User: The target is a DUF3990 domain-containing protein from Bacillales.

Target sequence: MNNNQISNRTFTKLSKIWYHGTSSEYFDSLSNNIDLSQCKEYTDFGKGFYLTSNFNQASKHAENRVAFEGEAIVFVFELNIGKLKSDFSSKIWVEMNPEWSDFIYLNRSKLETFTHGYDYVYGGVADGKIHTVIKNRDQGRIDSETFYKYVCNYPNYDQLSIHNQEIFDYNIINKIGVVNAYVKSKQYNGIKELGS

Starting minibinder sequence: MPEKKRIRLTYTNLSEPKQPVKEAEADLFLISKNPGDPDLYRIELGDQSILFTSNAGGSAFGERNVDGKPQYLRFFIHKIEVLD

Here is the predicted structure of the unmutated complex.
Amino acid sequence: MNNNQISNRTFTKLSKIWYHGTSSEYFDSLSNNIDLSQCKEYTDFGKGFYLTSNFNQASKHAENRVAFEGEAIVFVFELNIGKLKSDFSSKIWVEMNPEWSDFIYLNRSKLETFTHGYDYVYGGVADGKIHTVIKNRDQGRIDSETFYKYVCNYPNYDQLSIHNQEIFDYNIINKIGVVNAYVKSKQYNGIKELGS
Amino acid sequence: MPEKKRIRLTYTNLSEPKQPVKEAEADLFLISKNPGDPDLYRIELGDQSILFTSNAGGSAFGERNVDGKPQYLRFFIHKIEVLD
Repeated sequence: MNNNQISNRTFTKLSKIWYHGTSSEYFDSLSNNIDLSQCKEYTDFGKGFYLTSNFNQASKHAENRVAFEGEAIVFVFELNIGKLKSDFSSKIWVEMNPEWSDFIYLNRSKLETFTHGYDYVYGGVADGKIHTVIKNRDQGRIDSETFYKYVCNYPNYDQLSIHNQEIFDYNIINKIGVVNAYVKSKQYNGIKELGS
Repeated sequence: MPEKKRIRLTYTNLSEPKQPVKEAEADLFLISKNPGDPDLYRIELGDQSILFTSNAGGSAFGERNVDGKPQYLRFFIHKIEVLD
């Protein structure tokens, strides 16, 4: 598999369906208007609302967000990718390359003052050990090349980060519902015929 | 490109009192089919809609409009039978 060819599958051949995995604790706030001012800072592409085209990725993220109580849920959105591309500015990381990794470092490092002006960013996802690798680079224990090699391990995962509140207008990102994140395998009579 | 099937649905609305097991005819739509992901389905059941994935264990979320306002619902799907 070519781990550097993420963007063409997502923006040229994709279903319009995108996912956000979270805890049921956030159900009410995400069921209403999504407010970017409430989003987490020091993330891969900076403060914003993050979506993935990969359901299993969203499900795993949802499980990681659940503390002792609550349920892992996945919000499902329909995106007008054409309008997003035509009306808003972006950075598209077509590969998990060193420049992509440096961008992630700049956004996540608390030692750096960095913000970007893109309305949305699309690209690969840094390894789940990201906090440790950021700390090691901050402390000078590893250089940028070593950092890159440590974070480019999820070739099948993607993320789309939304940084401009206007993108949540009705014609671009439309919430279509919520599903459970991970479920026990169960097949209903006849449903396989639809999925053939 | 939604593909529709007429179904008989056996379900419980977990958001209503006593939570009786019900049966009804409904429409089932395939909303998304992507390799590596579970399939995404919607059931249209009267004034209610239910969204779930093909690997669901029965639990599902839904909604309906009540006086112009969305009411969010919890369902358990016991059985789906295609009627054709």

All structures and binding effects here are inferred by computation, not observed.

The first step changes binder arginine 74 to asparagine. What happens?

Expert: Arg74 forms a salt bridge with target Glu71. The change is computed to be unfavorable. Asn74 makes no lasting contact, probably because it lacks the reach and charge to pair with the glutamate. The parent sequence stays.

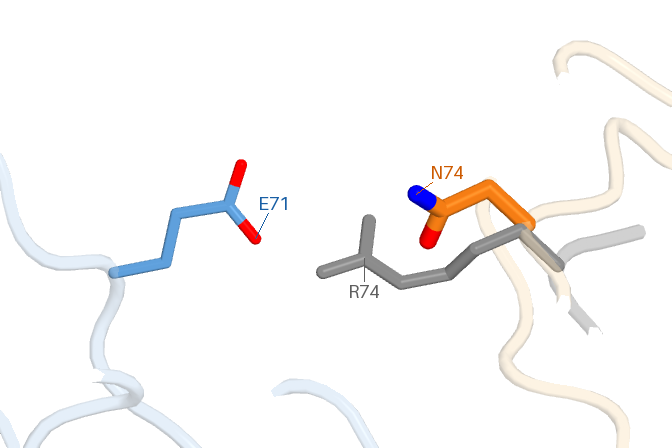
Arginine 74 to asparagine near target Glu71, with the old side chain gray, the new one orange and the target blue. Only one of the repeated predictions is pictured each time, with dashes for its possible hydrogen bonds; only those that persist from model to model count as bonds in the text.

User: What about asparagine 34 to leucine, aspartate 37 to tyrosine and aspartate 39 to glutamate?

Expert: In this binder loop, Asn34 grazes target Ser15, Asp39 grazes target Gly195, and Asp37 rests on target Phe55 and hydrogen-bonds to its backbone. The modelled interaction gets much weaker, and the changes are dropped. Leu34 meets target Ser15, Tyr37 lies against target Asn54, and Glu39 has no stable partner. Losing the backbone bond is a plausible cause, though not an isolated one.

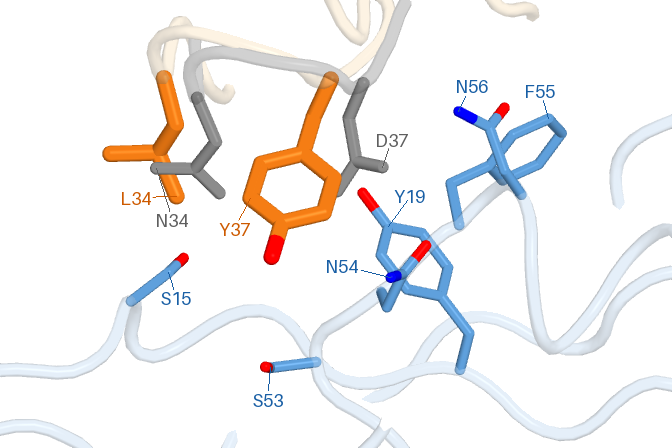
Aspartate 37 to tyrosine and asparagine 34 to leucine, with target Ser15, Asn54 and Phe55.

User: And lysine 33 to aspartate with alanine 56 to phenylalanine?

Expert: Both sit in binder loops. Lys33 hydrogen-bonds to the backbone of target Gly195, while Ala56 skims target Val183, Lys186 and Tyr188. The calculation shows little difference, so neither is kept. Asp33 loses the bond and Phe56 leans on target Tyr188 and Ile191, effects that may cancel.

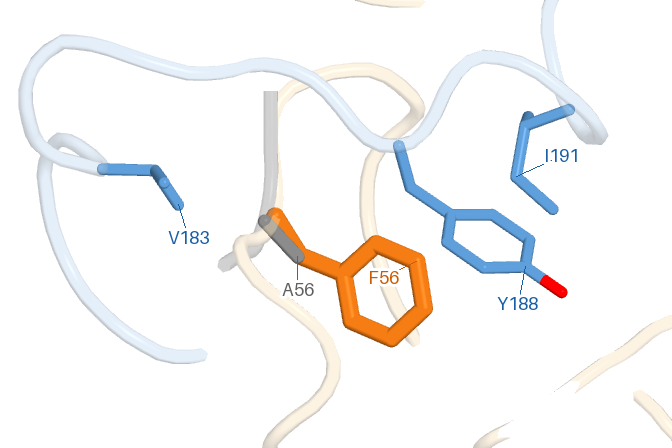
Alanine 56 to phenylalanine, with target Val183, Tyr188 and Ile191.

User: What does lysine 5 to glutamate do?

Expert: Lys5, on the binder's first strand, only brushes target Leu194. Predicted affinity is about the same, and the parent sequence stands. Glu5 has no regular partner, suggesting a position too peripheral for charge to matter.

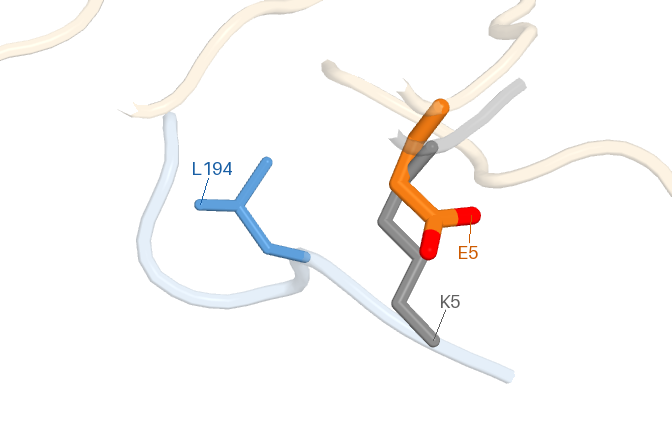
Lysine 5 to glutamate, with target Leu194.

User: How about aspartate 39 to serine, arginine 42 to aspartate and phenylalanine 61 to glutamine?

Expert: Asp39 grazes target Gly195, and Arg42 has no stable contact. Phe61, on the fifth strand, covers target Ile73, Val178, Val179 and Asn180. This step is strongly disfavored by the calculation and is discarded. Ser39 and Asp42 do not engage the target. Gln61 hydrogen-bonds to target Asn180 but leaves Ile73, and the binder shifts. A polar amide may suit this largely hydrophobic patch poorly, although the other changes could contribute.

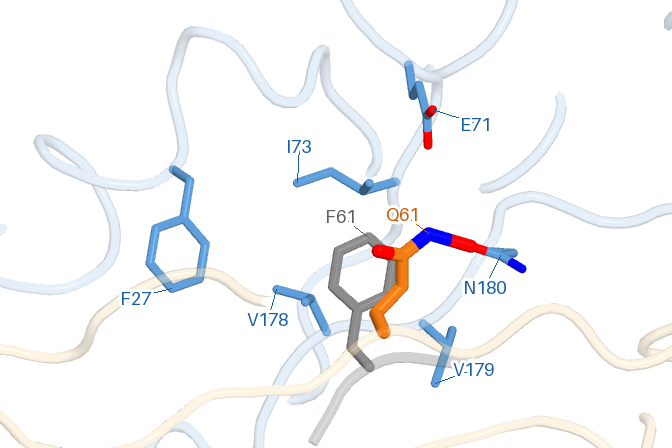
Phenylalanine 61 to glutamine, with target Ile73, Val178, Val179 and Asn180.

User: What happens with aspartate 37 to asparagine?

Expert: Asp37 lies against target Phe55 and bonds to its backbone. The change is expected to enhance affinity and enters the parent sequence. Asn37 keeps those contacts and adds a hydrogen bond to the backbone of target Ser53. The likely reason is that an amide can donate hydrogen bonds as well as accept them, whereas a carboxylate only accepts.

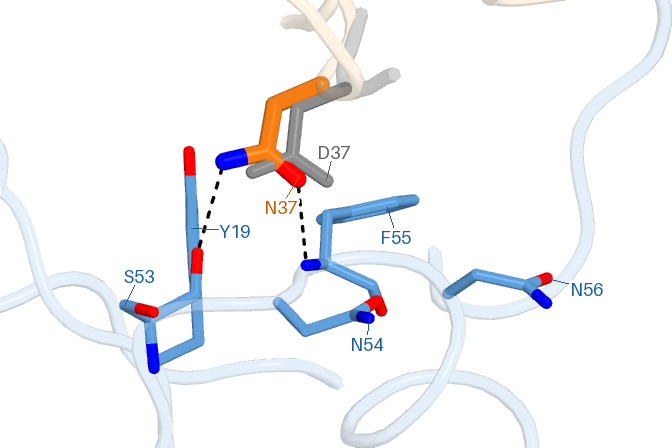
Aspartate 37 to asparagine, with target Ser53 and Phe55.

User: And leucine 40 to glutamine, tyrosine 72 to phenylalanine and isoleucine 80 to threonine?

Expert: All are on binder strands. Leu40 lightly touches target Ile17, Val76 and Val179, Tyr72 rests on target Phe27, and Ile80 on target Tyr188. The modelled interaction gets weaker, so none is kept. Gln40 meets target Tyr19, Phe72 contacts target Ser24, Phe27, Ile73 and Val178, and Thr80 disengages. The polar replacements may cost more than the phenylalanine offers.

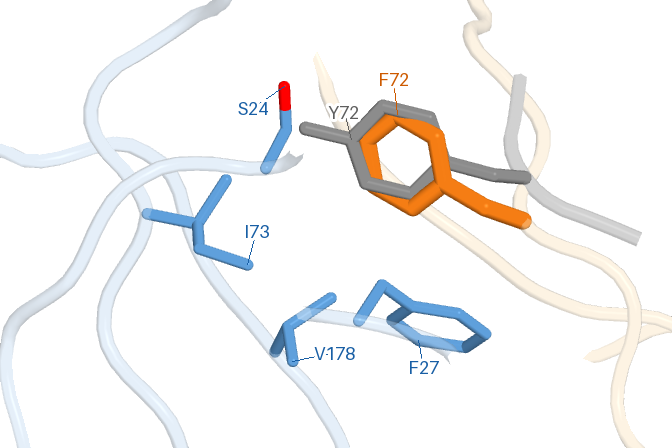
Tyrosine 72 to phenylalanine, with target Ser24, Phe27, Ile73 and Val178.

User: What if asparagine 55 to tyrosine accompanies arginine 74 to asparagine?

Expert: Binder loop residue Asn55 skims target Phe55 and the stretch from Val183 to Lys186, while Arg74 pairs with target Glu71. The step is computed to be roughly neutral and is not adopted. Binder Tyr55 settles on target Phe55, binder Asn37 stops packing there, and the salt bridge disappears. Since the change at 74 is unfavorable alone, the tyrosine may be compensating.

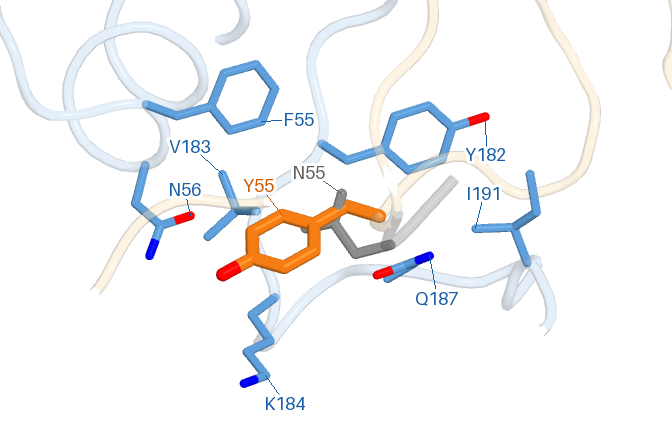
Asparagine 55 to tyrosine, with target Phe55, Val183 and Lys184.

User: What about serine 49 to phenylalanine with tyrosine 72 to valine?

Expert: Ser49, on the fourth strand, has no lasting contact, and Tyr72 lies on target Phe27. The pair is favored by the calculation, and both join the parent sequence. Phe49 only brushes target Ile176, Val72 hardly reaches target Phe27, and binder Tyr41 loses contact with target Ile191. These contacts do not explain the gain, and neither change can be credited alone.

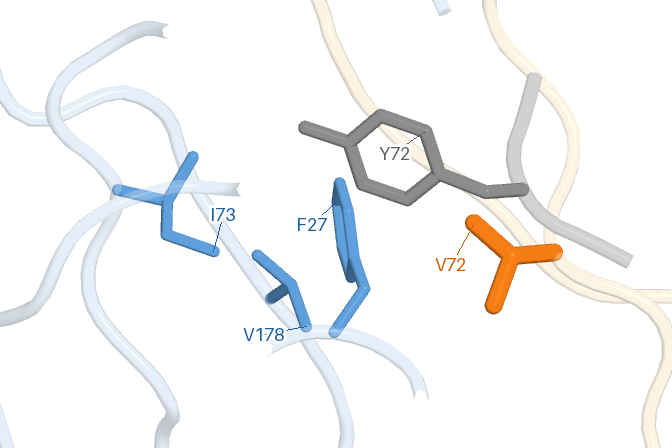
Tyrosine 72 to valine, with target Phe27, Ile73 and Val178.

User: How do phenylalanine 29 to tyrosine, glutamine 48 to lysine and glycine 57 to aspartate fare?

Expert: Binder strand residues Phe29 and Gln48 have no regular partners, and loop residue Gly57 grazes target Asn189. Expected affinity hardly moves, so the parent sequence stays. Tyr29 and Lys48 remain unengaged and Asp57 just reaches target Gln187, probably too little contact to matter.

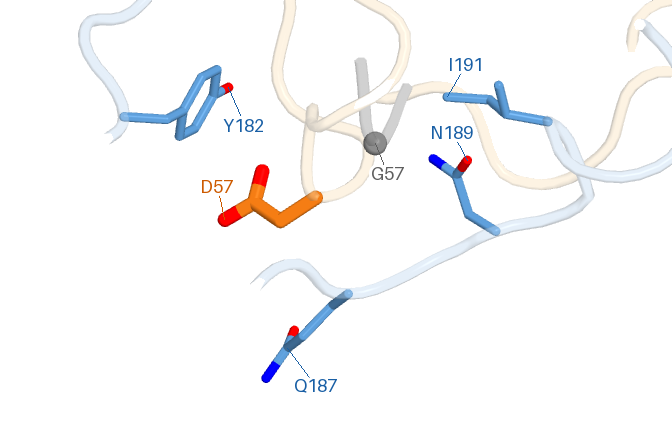
Glycine 57 to aspartate, with target Gln187 and Asn189.

User: And asparagine 34 to glutamate?

Expert: In the current parent sequence, Asn34 hydrogen-bonds to target Ser15. The modelled interaction is essentially unchanged, and asparagine stays. Glu34 also bonds to that serine, whose hydroxyl can apparently partner either side chain.

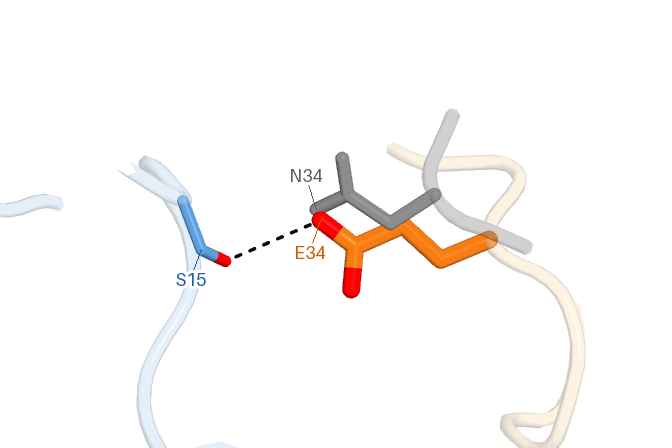
Asparagine 34 to glutamate, with target Ser15.

User: What comes of glycine 57 to phenylalanine, phenylalanine 61 to methionine and valine 72 to leucine?

Expert: Gly57 skims target Asn189 and Val72 skims target Phe27, while Phe61 covers target Phe27, Ile73 and Val178 through Asn180. The step is computed to be favorable, and all three are carried forward. Phe57 lies against target Lys186 and Gln187, Met61 trades target Phe27 for Glu71, and Leu72 packs against Phe27. Binder Leu40 also gains target Val76, and binder Leu51 gains target Ile176 and Val178. Fuller nonpolar packing is the likely reason, though the contributions are not separated.

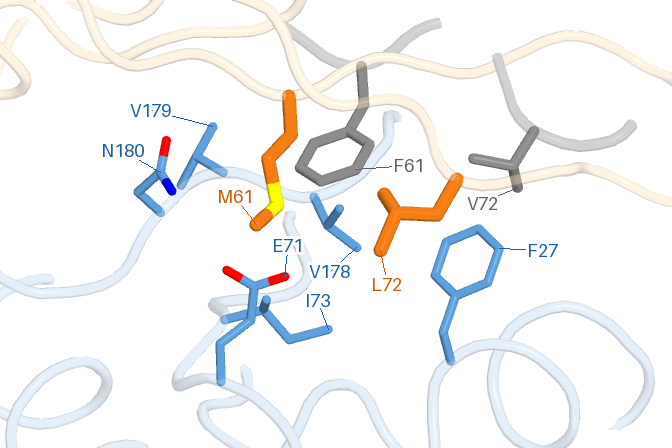
Phenylalanine 61 to methionine and valine 72 to leucine, with target Phe27, Glu71, Ile73 and Val178.

User: What about glycine 58 to isoleucine with methionine 61 to tyrosine?

Expert: Loop residue Gly58 brushes target Tyr188, and Met61 spans target Glu71, Ile73 and Val178 through Asn180. The calculation has no clear preference, so the parent sequence holds. Ile58 makes no stable contact. Tyr61 covers much the same patch and hydrogen-bonds to target Glu71, while the backbone bond to target Asn180 moves from binder Ala60 to Ser59. This looks like an even exchange.

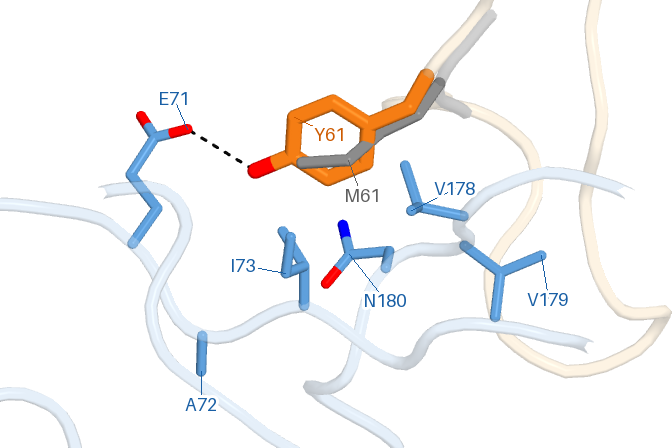
Methionine 61 to tyrosine, with target Glu71, Ile73 and Asn180.

User: And isoleucine 80 to valine?

Expert: Ile80, on the sixth strand, now rests on target Leu194. Predicted affinity stays level, and isoleucine remains. Val80 reaches the same leucine, so the extra methyl group seems dispensable.

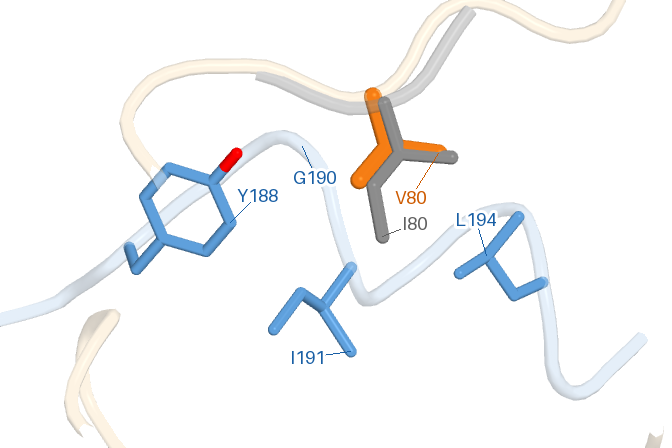
Isoleucine 80 to valine, with target Tyr188 and Leu194.

User: What happens with leucine 51 to aspartate, phenylalanine 52 to asparagine and glutamate 63 to phenylalanine?

Expert: On the fourth strand, Leu51 covers target Val76 and Ile176 through Val179, and Phe52 meets target Ile191. On the fifth, Glu63 touches target Phe27 and forms a salt bridge with target Lys175. The step is expected to reduce affinity and is set aside. The binder shifts, with Asp51 touching target Gly177 and bonding to the Val178 backbone. Asn52 only grazes target Val179, and Phe63 grazes target Phe27 and Val178. Lost hydrophobic packing and the lost salt bridge may both contribute.

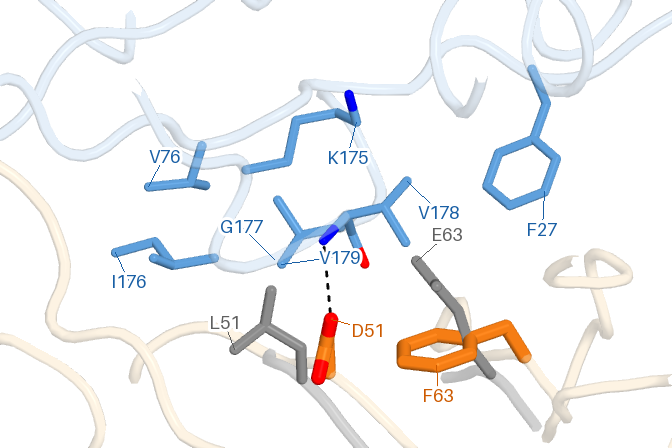
Leucine 51 to aspartate and glutamate 63 to phenylalanine, with target Phe27, Val76, Lys175 and Val178.

User: How about asparagine 34 to glutamate with methionine 61 to phenylalanine?

Expert: Asn34 bonds to target Ser15, and Met61 spans target Glu71, Ile73 and Val178 through Asn180. The computed effect is about neutral, and neither is kept. Both replacements retain those partners, though binder Ala60 loses its backbone bond to target Asn180. Phenylalanine and methionine appear to fill this patch similarly well.

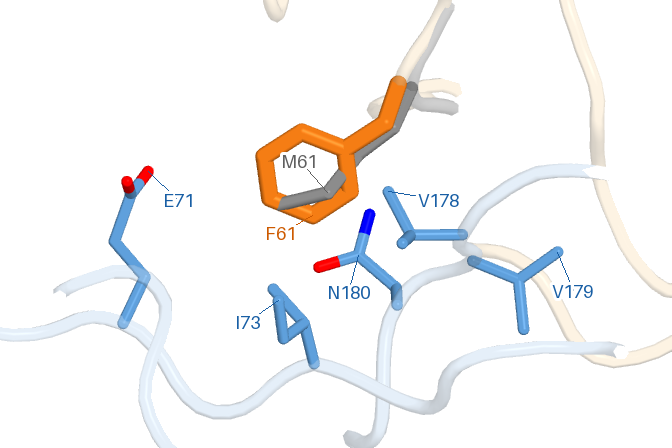
Methionine 61 to phenylalanine, with target Glu71, Ile73, Val178 and Asn180.

User: Which design is best overall, and what does this target want?

Expert: The best differs from the start by binder Asn37, Phe49, Phe57, Met61 and Leu72, and its modelled interaction is much stronger.

Final sequence: MPEKKRIRLTYTNLSEPKQPVKEAEADLFLISKNPGNPDLYRIELGDQFILFTSNAFGSAMGERNVDGKPQLLRFFIHKIEVLD

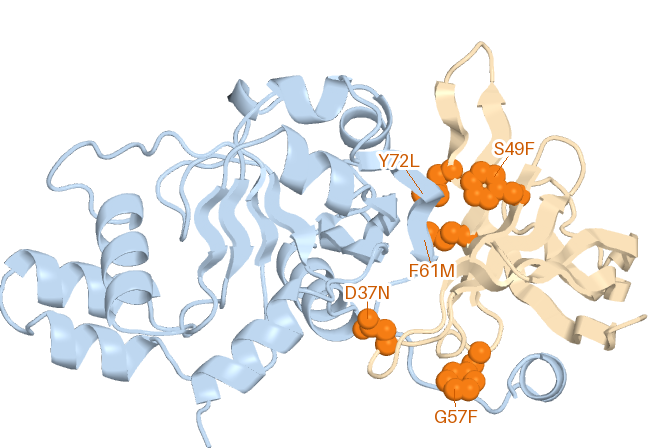
The final complex, with the target pale blue, the binder pale orange and side chains that differ from the start as orange spheres.

The predictions favor a hydrophobic face on the binder's strands. Leu51 covers target Val76 and Ile176 through Val179, Phe52 meets target Ile191, and Leu72 meets target Phe27. Position 61 takes methionine or an aromatic ring against target Ile73 and Val178, and position 80 takes isoleucine or valine against target Leu194. Binder Phe49, Phe57 and Leu72 are supported only in combination with other changes.

Among polar contacts, the predictions favor asparagine at 37 for the backbone of target Ser53 and Phe55, and arginine at 74 for target Glu71. They disfavor losing that salt bridge without compensation. They also disfavor combinations that put tyrosine at 37 or replace hydrophobic residues at 40, 51, 52, 61 or 80 with nonaromatic polar ones.